The target is the BRCT domain of a DNA ligase from Roseiflexus sp., a small module of an enzyme that seals breaks in DNA. The site considered here takes in a short helix, a neighboring strand and the loops around them.

Target sequence: SRGNALAGKTFVITGTLPSMSREEASALITAHGGKVSGSVSKKTDYLVIGAEPGGTKFAKAQELGIPMIDEAGLLALIGSGRTADDQATPA

The binder is an antibody Fv, and its heavy and light chains start as: VH: EVQLVESGGGLVQPGGSLRLSCAASGFTISDYDMSWVRQAPGKGLEWVATIYKTIRQTYYLDSVKGRFTISRDSSKNTLYLQMNSLRAEDTAVYYCAPIEQSRFEYWGQGTLVTVSS VL: DIQMTQSPSSLSASVGDRVTITCKASQNIDKYLAWYQQKPGKAPKTLIYLASKLETGVPSRFSGSGSGTDFTLTISSLQPEDFATYFCLQINPSSSTFGQGTKVEIK

Modelled complex:
Amino acid sequence: SRGNALAGKTFVITGTLPSMSREEASALITAHGGKVSGSVSKKTDYLVIGAEPGGTKFAKAQELGIPMIDEAGLLALIGSGRTADDQATPA
Amino acid sequence: EVQLVESGGGLVQPGGSLRLSCAASGFTISDYDMSWVRQAPGKGLEWVATIYKTIRQTYYLDSVKGRFTISRDSSKNTLYLQMNSLRAEDTAVYYCAPIEQSRFEYWGQGTLVTVSS
Amino acid sequence: DIQMTQSPSSLSASVGDRVTITCKASQNIDKYLAWYQQKPGKAPKTLIYLASKLETGVPSRFSGSGSGTDFTLTISSLQPEDFATYFCLQINPSSSTFGQGTKVEIK
Repeated sequence: SRGNALAGKTFVITGTLPSMSREEASALITAHGGKVSGSVSKKTDYLVIGAEPGGTKFAKAQELGIPMIDEAGLLALIGSGRTADDQATPA
Repeated sequence: EVQLVESGGGLVQPGGSLRLSCAASGFTISDYDMSWVRQAPGKGLEWVATIYKTIRQTYYLDSVKGRFTISRDSSKNTLYLQMNSLRAEDTAVYYCAPIEQSRFEYWGQGTLVTVSS
Repeated sequence: DIQMTQSPSSLSASVGDRVTITCKASQNIDKYLAWYQQKPGKAPKTLIYLASKLETGVPSRFSGSGSGTDFTLTISSLQPEDFATYFCLQINPSSSTFGQGTKVEIK
């Protein structure tokens, strides 16, 4: 298993995630080797979208063609290169 | 050539139901975020609903939430709007449109829904 | 929800006049605003997107400016074919909103 499943990837989070806070999601991303940024840019690999997302981050991602995923999508990215313990975390 | 054809409109009594269809050609609807926008006679434009391509989430105008359902069938390249519990204020021409760079890029000709007793 | 307030609701102008229409958002929407033209019986047509970018095929007499909450559509020299209603739009996942429209009549 690898605790760096998100290595080299930059994430931006917007909106409220169903099972974790933004701080928890940021920590999860960082723990798996990813980077969290406060703003969307061409270097952003994914926008993680929760409920009631901020309009400017969403619009920027749409403008720049940045892939958008939800919490389940983020967890799936971690699962493709992480330990089984990490996958067992409830949604 | 991009083409959008809305259909399924008509006259219906309050409380009734209709299903609108938007057949697309010249592009694949599953590659785009897709919306319904309506315009009551003599009035302005009002967004109704959007289905997003990558997160498969749907969003609705508050006044139609719980009554309208947006969906799509990729095999038929068609967007749908199921409208239940229709009210007089739902009377409008309904357009479908893909979103690109924060605007509605192409519009169909619309289909008229009239809700009247 | 983000409210979009257009002014004026209508205006009359002569061919050749400079016309400005404003749109105010209730919250910061950065540059993410579009302007539409709609003629009677027709679907709307994009003029400007991302606040200031001219859509392909739109005459250069149309221009857009602004960011944040205050936006302006300008027609530098009004032509007879510009008789129409104009709308601003912002798109947001929780709701997308049009301004109420501005009807431009040619004297």

Residues are numbered sequentially along each chain, not by a standard antibody scheme. Every structure here is computed, and every verdict on binding comes from assessing those modelled interfaces, with nothing measured. Each variant is built on and compared with the incumbent, the best design so far. At first this is the starting design, which the modelling cannot place on the target with confidence.

The first variant, light p.Pro93Asp, puts a negative charge in CDR-L3, at a position with no dependable contacts yet. It is predicted to weaken binding and is dropped. Placement remains uncertain, so the contacts offer no explanation.

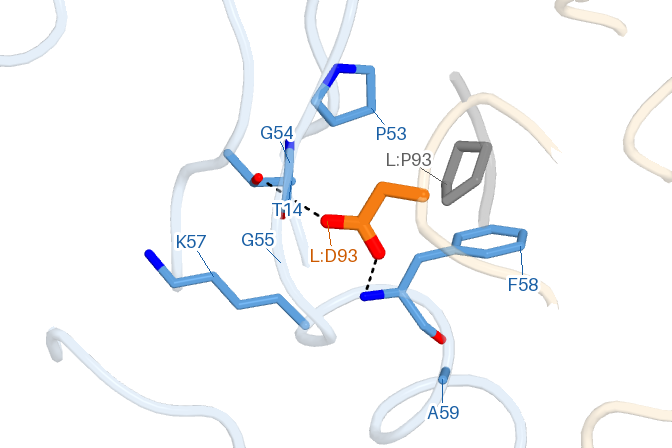
Light p.Pro93Asp in superimposed models near target Pro53, Gly55 and Phe58, with the old side chain gray, the new one orange and target residues blue. Throughout, dashed lines are the polar contacts of just the one model drawn; only those that persist from model to model count as bonds in the text.

Light p.Asp30Gln exchanges an acid in CDR-L1, also without known partners, for a longer, neutral amide. The mutation is predicted to destabilize the complex. With neither model trustworthy in its docking, the cause is unclear, and the aspartate stays.

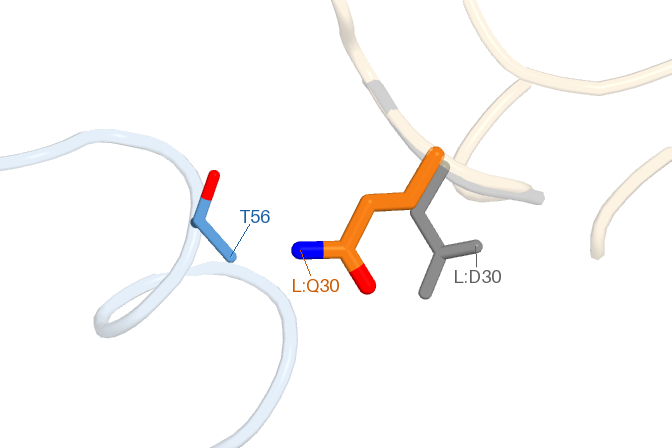
Light p.Asp30Gln in superimposed models, beside target Thr56.

In CDR-H2, heavy p.Ile55Asn makes a hydrophobic side chain polar, again before its contacts can be assigned. Weaker binding is predicted, and the isoleucine is retained. Losing nonpolar surface may be the cost, but the variant has no reliable pose in which to check.

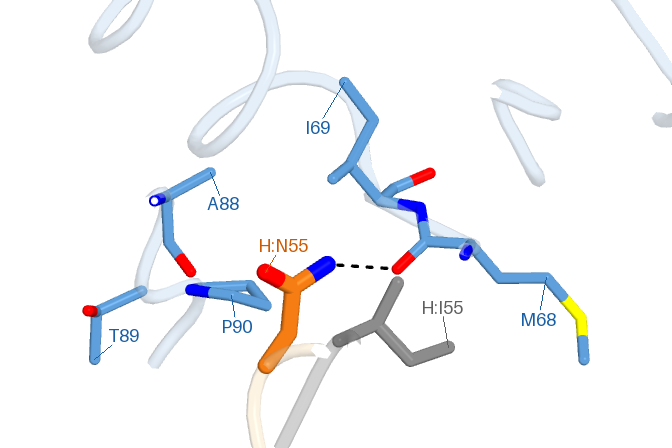
Heavy p.Ile55Asn in superimposed models, with target Met68, Ile69, Ala88, Thr89 and Pro90.

One position earlier, heavy p.Thr54Asn replaces a threonine whose relation to the target is equally undefined. This is predicted to strengthen binding, and the variant becomes the incumbent. The Fv now docks credibly, with heavy Asn54 grazing target Met68, Ile69 and Asp70. Such light contact hardly explains the gain. Asparagine tolerates backbone shapes that β-branched threonine disfavors, so it may help the loop settle.

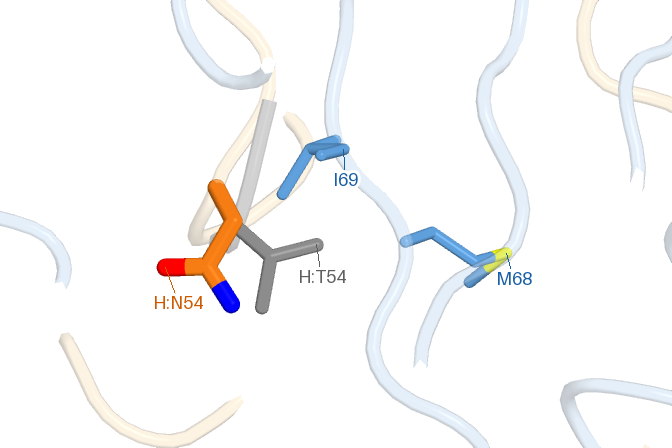
Heavy p.Thr54Asn in superimposed models, near target Met68 and Ile69.

Light p.Tyr32Phe removes just a hydroxyl from CDR-L1. The tyrosine lies against target Thr56, Ala59, Lys60 and Glu63 and hydrogen-bonds to that glutamate. The change is predicted to weaken binding greatly and is rejected. Although the ring survives, the well-defined pose does not, which suggests that the bond from the hydroxyl to the carboxylate helps fix the light chain on the helix.

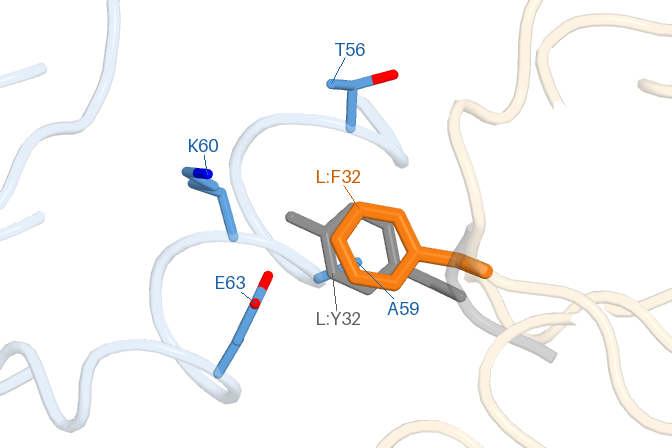
Light p.Tyr32Phe, with target Thr56, Ala59, Lys60 and Glu63.

Heavy p.Gln57Gly strips the side chain from a CDR-H2 residue that only brushes target Asp70. A less stable complex is predicted, so the glutamine remains. The docking becomes uncertain, more than so marginal a contact would explain; glycine may leave the loop too flexible.

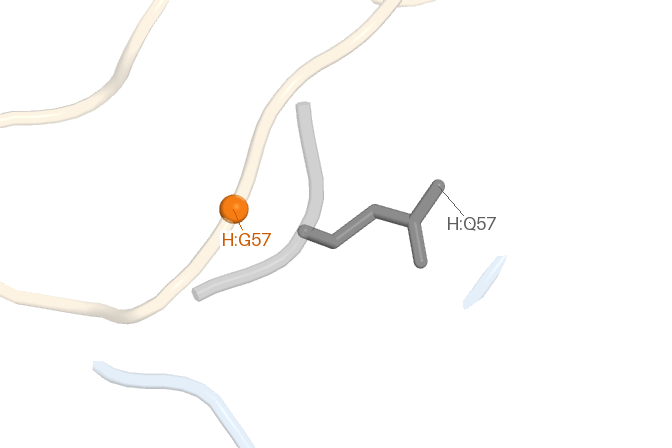
Heavy p.Gln57Gly, with the variant laid onto the incumbent's pose and no target residue close enough to draw.

Heavy Tyr59 skims target Ile49 and Gly50, and heavy p.Tyr59Arg trades its ring for a long, positively charged side chain. The variant is predicted to bind more weakly and is set aside. It cannot be positioned reliably, perhaps because arginine is a poor match for this largely nonpolar spot.

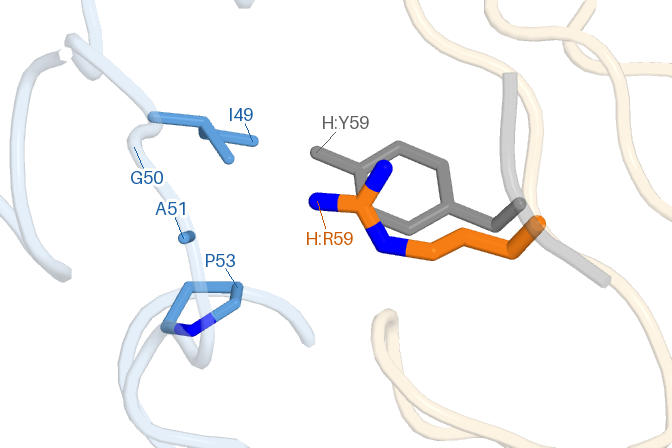
Heavy p.Tyr59Arg, near target Ile49, Gly50, Ala51 and Pro53.

Heavy p.Asn54Ile places a hydrophobic residue where the asparagine lightly meets target Met68, Ile69 and Asp70. This is predicted to destabilize the complex, and the asparagine is kept. The pose is again in doubt, as it is with threonine here. Both residues are β-branched, consistent with the idea that loop shape matters more at this position than added hydrophobic surface.

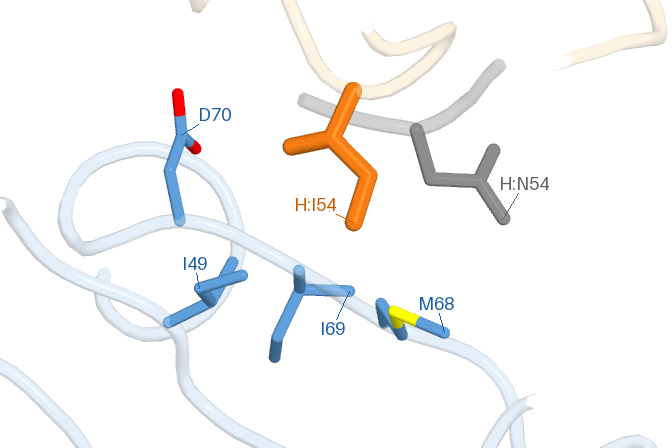
Heavy p.Asn54Ile, with target Ile49, Met68, Ile69 and Asp70.

In CDR-H3, heavy p.Ser102Asn lengthens a polar residue that just reaches target Ala59 and Gln62. The mutation is predicted to stabilize the complex and is carried forward. The asparagine hydrogen-bonds to the backbone of target Ala59 and Glu63, and both bonds to and rests against Gln62. An amide can donate and accept hydrogen bonds at once, and it probably reaches groups on the helix that are too distant for serine.

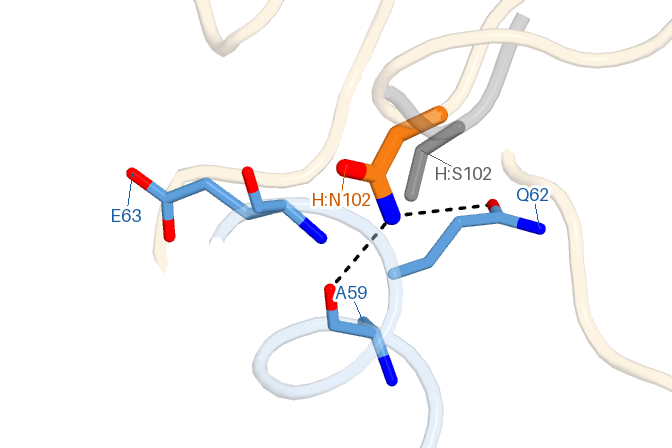
Heavy p.Ser102Asn, with target Ala59, Gln62 and Glu63.

Heavy p.Ile55Leu/light p.Ile29Val combines conservative changes on both chains. Heavy Ile55 nestles against target Ile49, Met68 and Ile69, while light Ile29 has only glancing contact with target Thr56. Predicted binding is essentially unchanged, so the incumbent stands. The leucine keeps the same partners and adds target Asp70, and the valine makes no lasting contact. Either aliphatic residue seems to fit the hydrophobic patch, though opposing effects of the paired mutations could cancel.

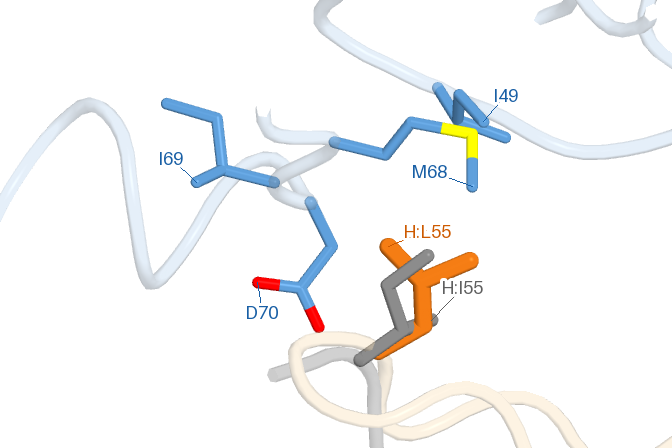
Heavy p.Ile55Leu, with target Ile49, Met68, Ile69 and Asp70.

Heavy p.Glu105Val removes a charge from a CDR-H3 position that has no consistent contact with the target. Stronger binding is predicted, making this the new incumbent. The valine does not engage the target either, but heavy Asn54 now sits more closely against target Ile69. The effect is presumably indirect, perhaps through the conformation of CDR-H3 or less negative charge facing a site that includes acidic residues.

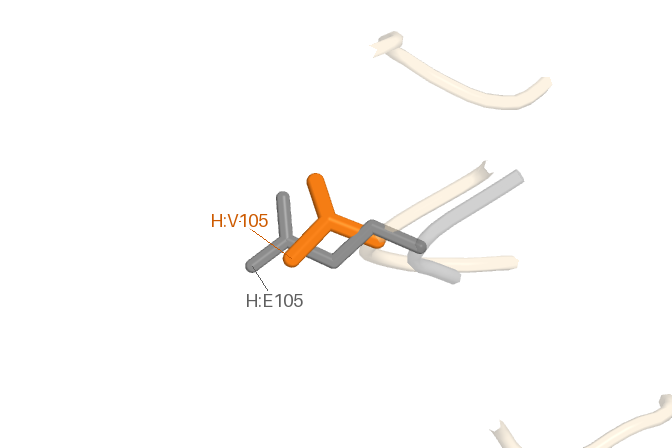
Heavy p.Glu105Val, with no target residue near enough to be drawn.

The next variant is heavy p.Ser30Arg/light p.Pro93Phe. The serine, in CDR-H1, has no regular partner on the target, whereas the proline by now rests on target Pro53 and Phe58. Together the mutations are predicted to strengthen binding greatly, and both join the incumbent. Light Phe93 keeps the proline's partners and extends to target Ile49. Heavy Arg30 makes no persistent contact, and the backbone of heavy Asn102 gives up a hydrogen bond to target Gln62.

Fuller coverage of a hydrophobic patch by the aromatic ring is a plausible reason, and it would fit the poor showing of aspartate at this position. Neither mutation is tested alone, however, so the credit belongs to the pair.

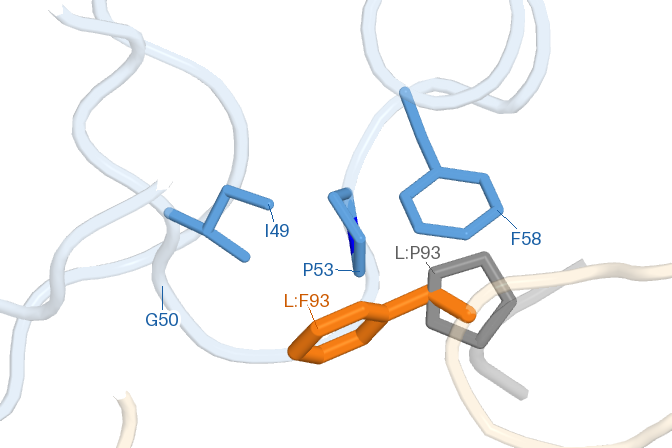
Light p.Pro93Phe, with target Ile49, Gly50, Pro53 and Phe58.

Heavy p.Asn102Phe introduces a ring where the asparagine hydrogen-bonds to target Gln62 and the backbone of Ala59 and Glu63, while leaning on Gln62 and Glu63. The complex is predicted to be much less stable, and the mutation is discarded. The phenylalanine lies against target Phe58, Ala59, Gln62 and Glu63, but the hydrogen bonds at this position are gone. Heavy Tyr52 and light Ile91 also lose their hold on target Phe58, and heavy Ile99 comes away from target Gln62. A new backbone-to-backbone bond between heavy Asn54 and target Asp70 does not make up for this. The ring apparently forfeits the polar anchor and displaces its neighbors too.

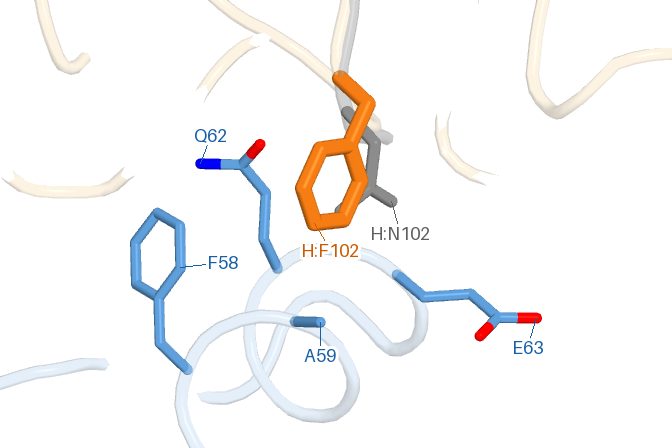
Heavy p.Asn102Phe, with target Phe58, Ala59, Gln62 and Glu63.

Heavy p.Tyr52Asn shrinks a CDR-H2 residue whose ring spans target Phe58 and Met68. Binding is predicted to weaken sharply, so the tyrosine stays. The asparagine has no stable contact with the target, and the loop's other contacts shift. Heavy Asn54 gains a hydrogen bond to the backbone of target Met68 but loses its packing on Ile69, heavy Ile55 leaves target Ile49, and the backbone of heavy Arg56 no longer bonds to target Asp70. The large ring probably both covers hydrophobic surface and holds the loop in register.

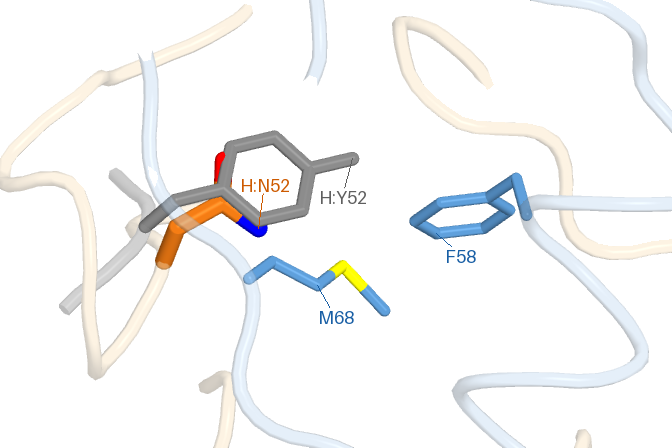
Heavy p.Tyr52Asn, with target Phe58 and Met68.

Heavy p.Asn102Met/light p.Asn92Phe makes both asparagines hydrophobic. The heavy one carries the hydrogen bonds to target Ala59, Gln62 and Glu63, and the light one, in CDR-L3, only skirts target Gly55 and Phe58. The pair is predicted to destabilize the complex severely and is not kept. The Fv docks differently, with heavy Met102 on target Ala76 and Leu77 and light Phe92 on target Tyr46, Pro67 and Ile69. Losing the polar anchor may release the earlier pose, but the mutations cannot be blamed separately.

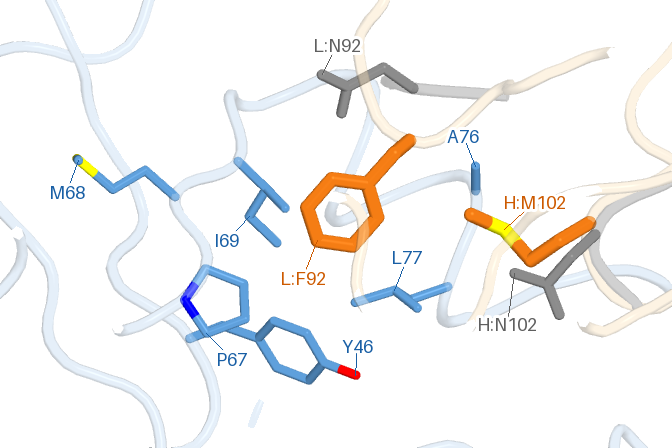
Heavy p.Asn102Met/light p.Asn92Phe in superimposed models, with target Tyr46, Pro67, Met68, Ile69, Ala76 and Leu77.

Heavy p.Gln101Lys/p.Asn102Asp sets opposite charges side by side in CDR-H3. The glutamine makes faint contact with target Gln62 and Glu63, next to the asparagine's hydrogen bonds with the helix. Far weaker binding is predicted, and the incumbent holds. No convincing pose remains. Aspartate has nearly the shape of asparagine, but its charged side chain cannot donate hydrogen bonds and may be repelled by target Glu63. The lysine could contribute as well.

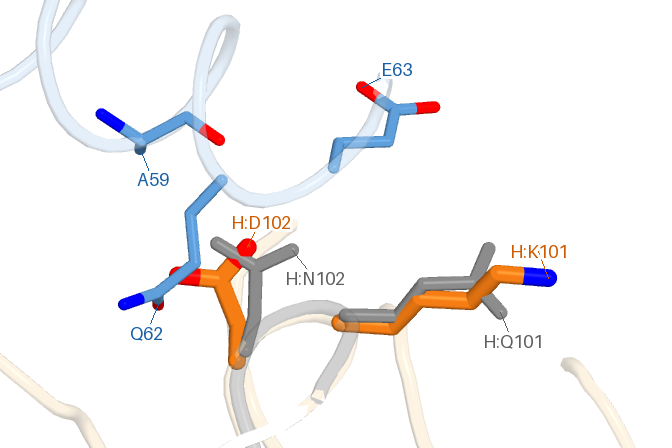
Heavy p.Gln101Lys/p.Asn102Asp, with the variant laid onto the incumbent's pose near target Ala59, Gln62 and Glu63.

The best design overall carries heavy p.Ser30Arg/p.Thr54Asn/p.Ser102Asn/p.Glu105Val and light p.Pro93Phe. It is predicted to bind far more strongly than the starting design, through an interface modelled with confidence.

Its sequences are: VH: EVQLVESGGGLVQPGGSLRLSCAASGFTIRDYDMSWVRQAPGKGLEWVATIYKNIRQTYYLDSVKGRFTISRDSSKNTLYLQMNSLRAEDTAVYYCAPIEQNRFVYWGQGTLVTVSS VL: DIQMTQSPSSLSASVGDRVTITCKASQNIDKYLAWYQQKPGKAPKTLIYLASKLETGVPSRFSGSGSGTDFTLTISSLQPEDFATYFCLQINFSSSTFGQGTKVEIK

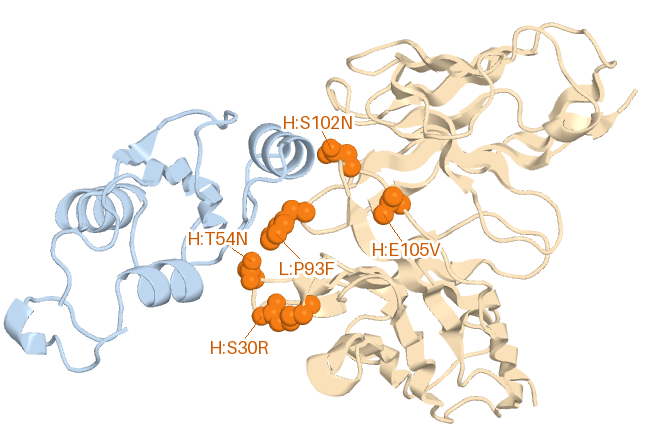
The whole final complex, with the target pale blue, the binder pale orange and side chains that differ from the start as orange spheres.

On this target, the predictions favor a binder that covers a hydrophobic patch and makes well-placed polar contacts with the helix beside it. The patch comprises target Ile49, Pro53, Phe58, Met68 and Ile69. It is met by aromatic rings at heavy 52 and light 93 and by aliphatic side chains at heavy 55 and light 91. At its edge, asparagine is preferred at heavy 54, and the backbone of heavy Arg56 bonds to target Asp70.

On the helix, the models favor a small, neutral amide at heavy 102 to bond with target Gln62 and the backbone of Ala59 and Glu63, with heavy Ile99 also resting on Gln62. Target Glu63 takes a hydrogen bond from light Tyr32, a salt bridge from light Lys31 and packing from light Leu50. Away from direct contact, valine is favored over glutamate at heavy 105, and heavy Arg30 is supported only in company with light Phe93.

The predictions argue against removing the hydroxyl of light Tyr32, shrinking heavy Tyr52, and putting small polar or acidic residues at heavy 55 or light 93. They also disfavor β-branched residues at heavy 54, glycine at heavy 57 and arginine at heavy 59. At heavy 102, every variant that gives up the asparagine is predicted to bind much more weakly.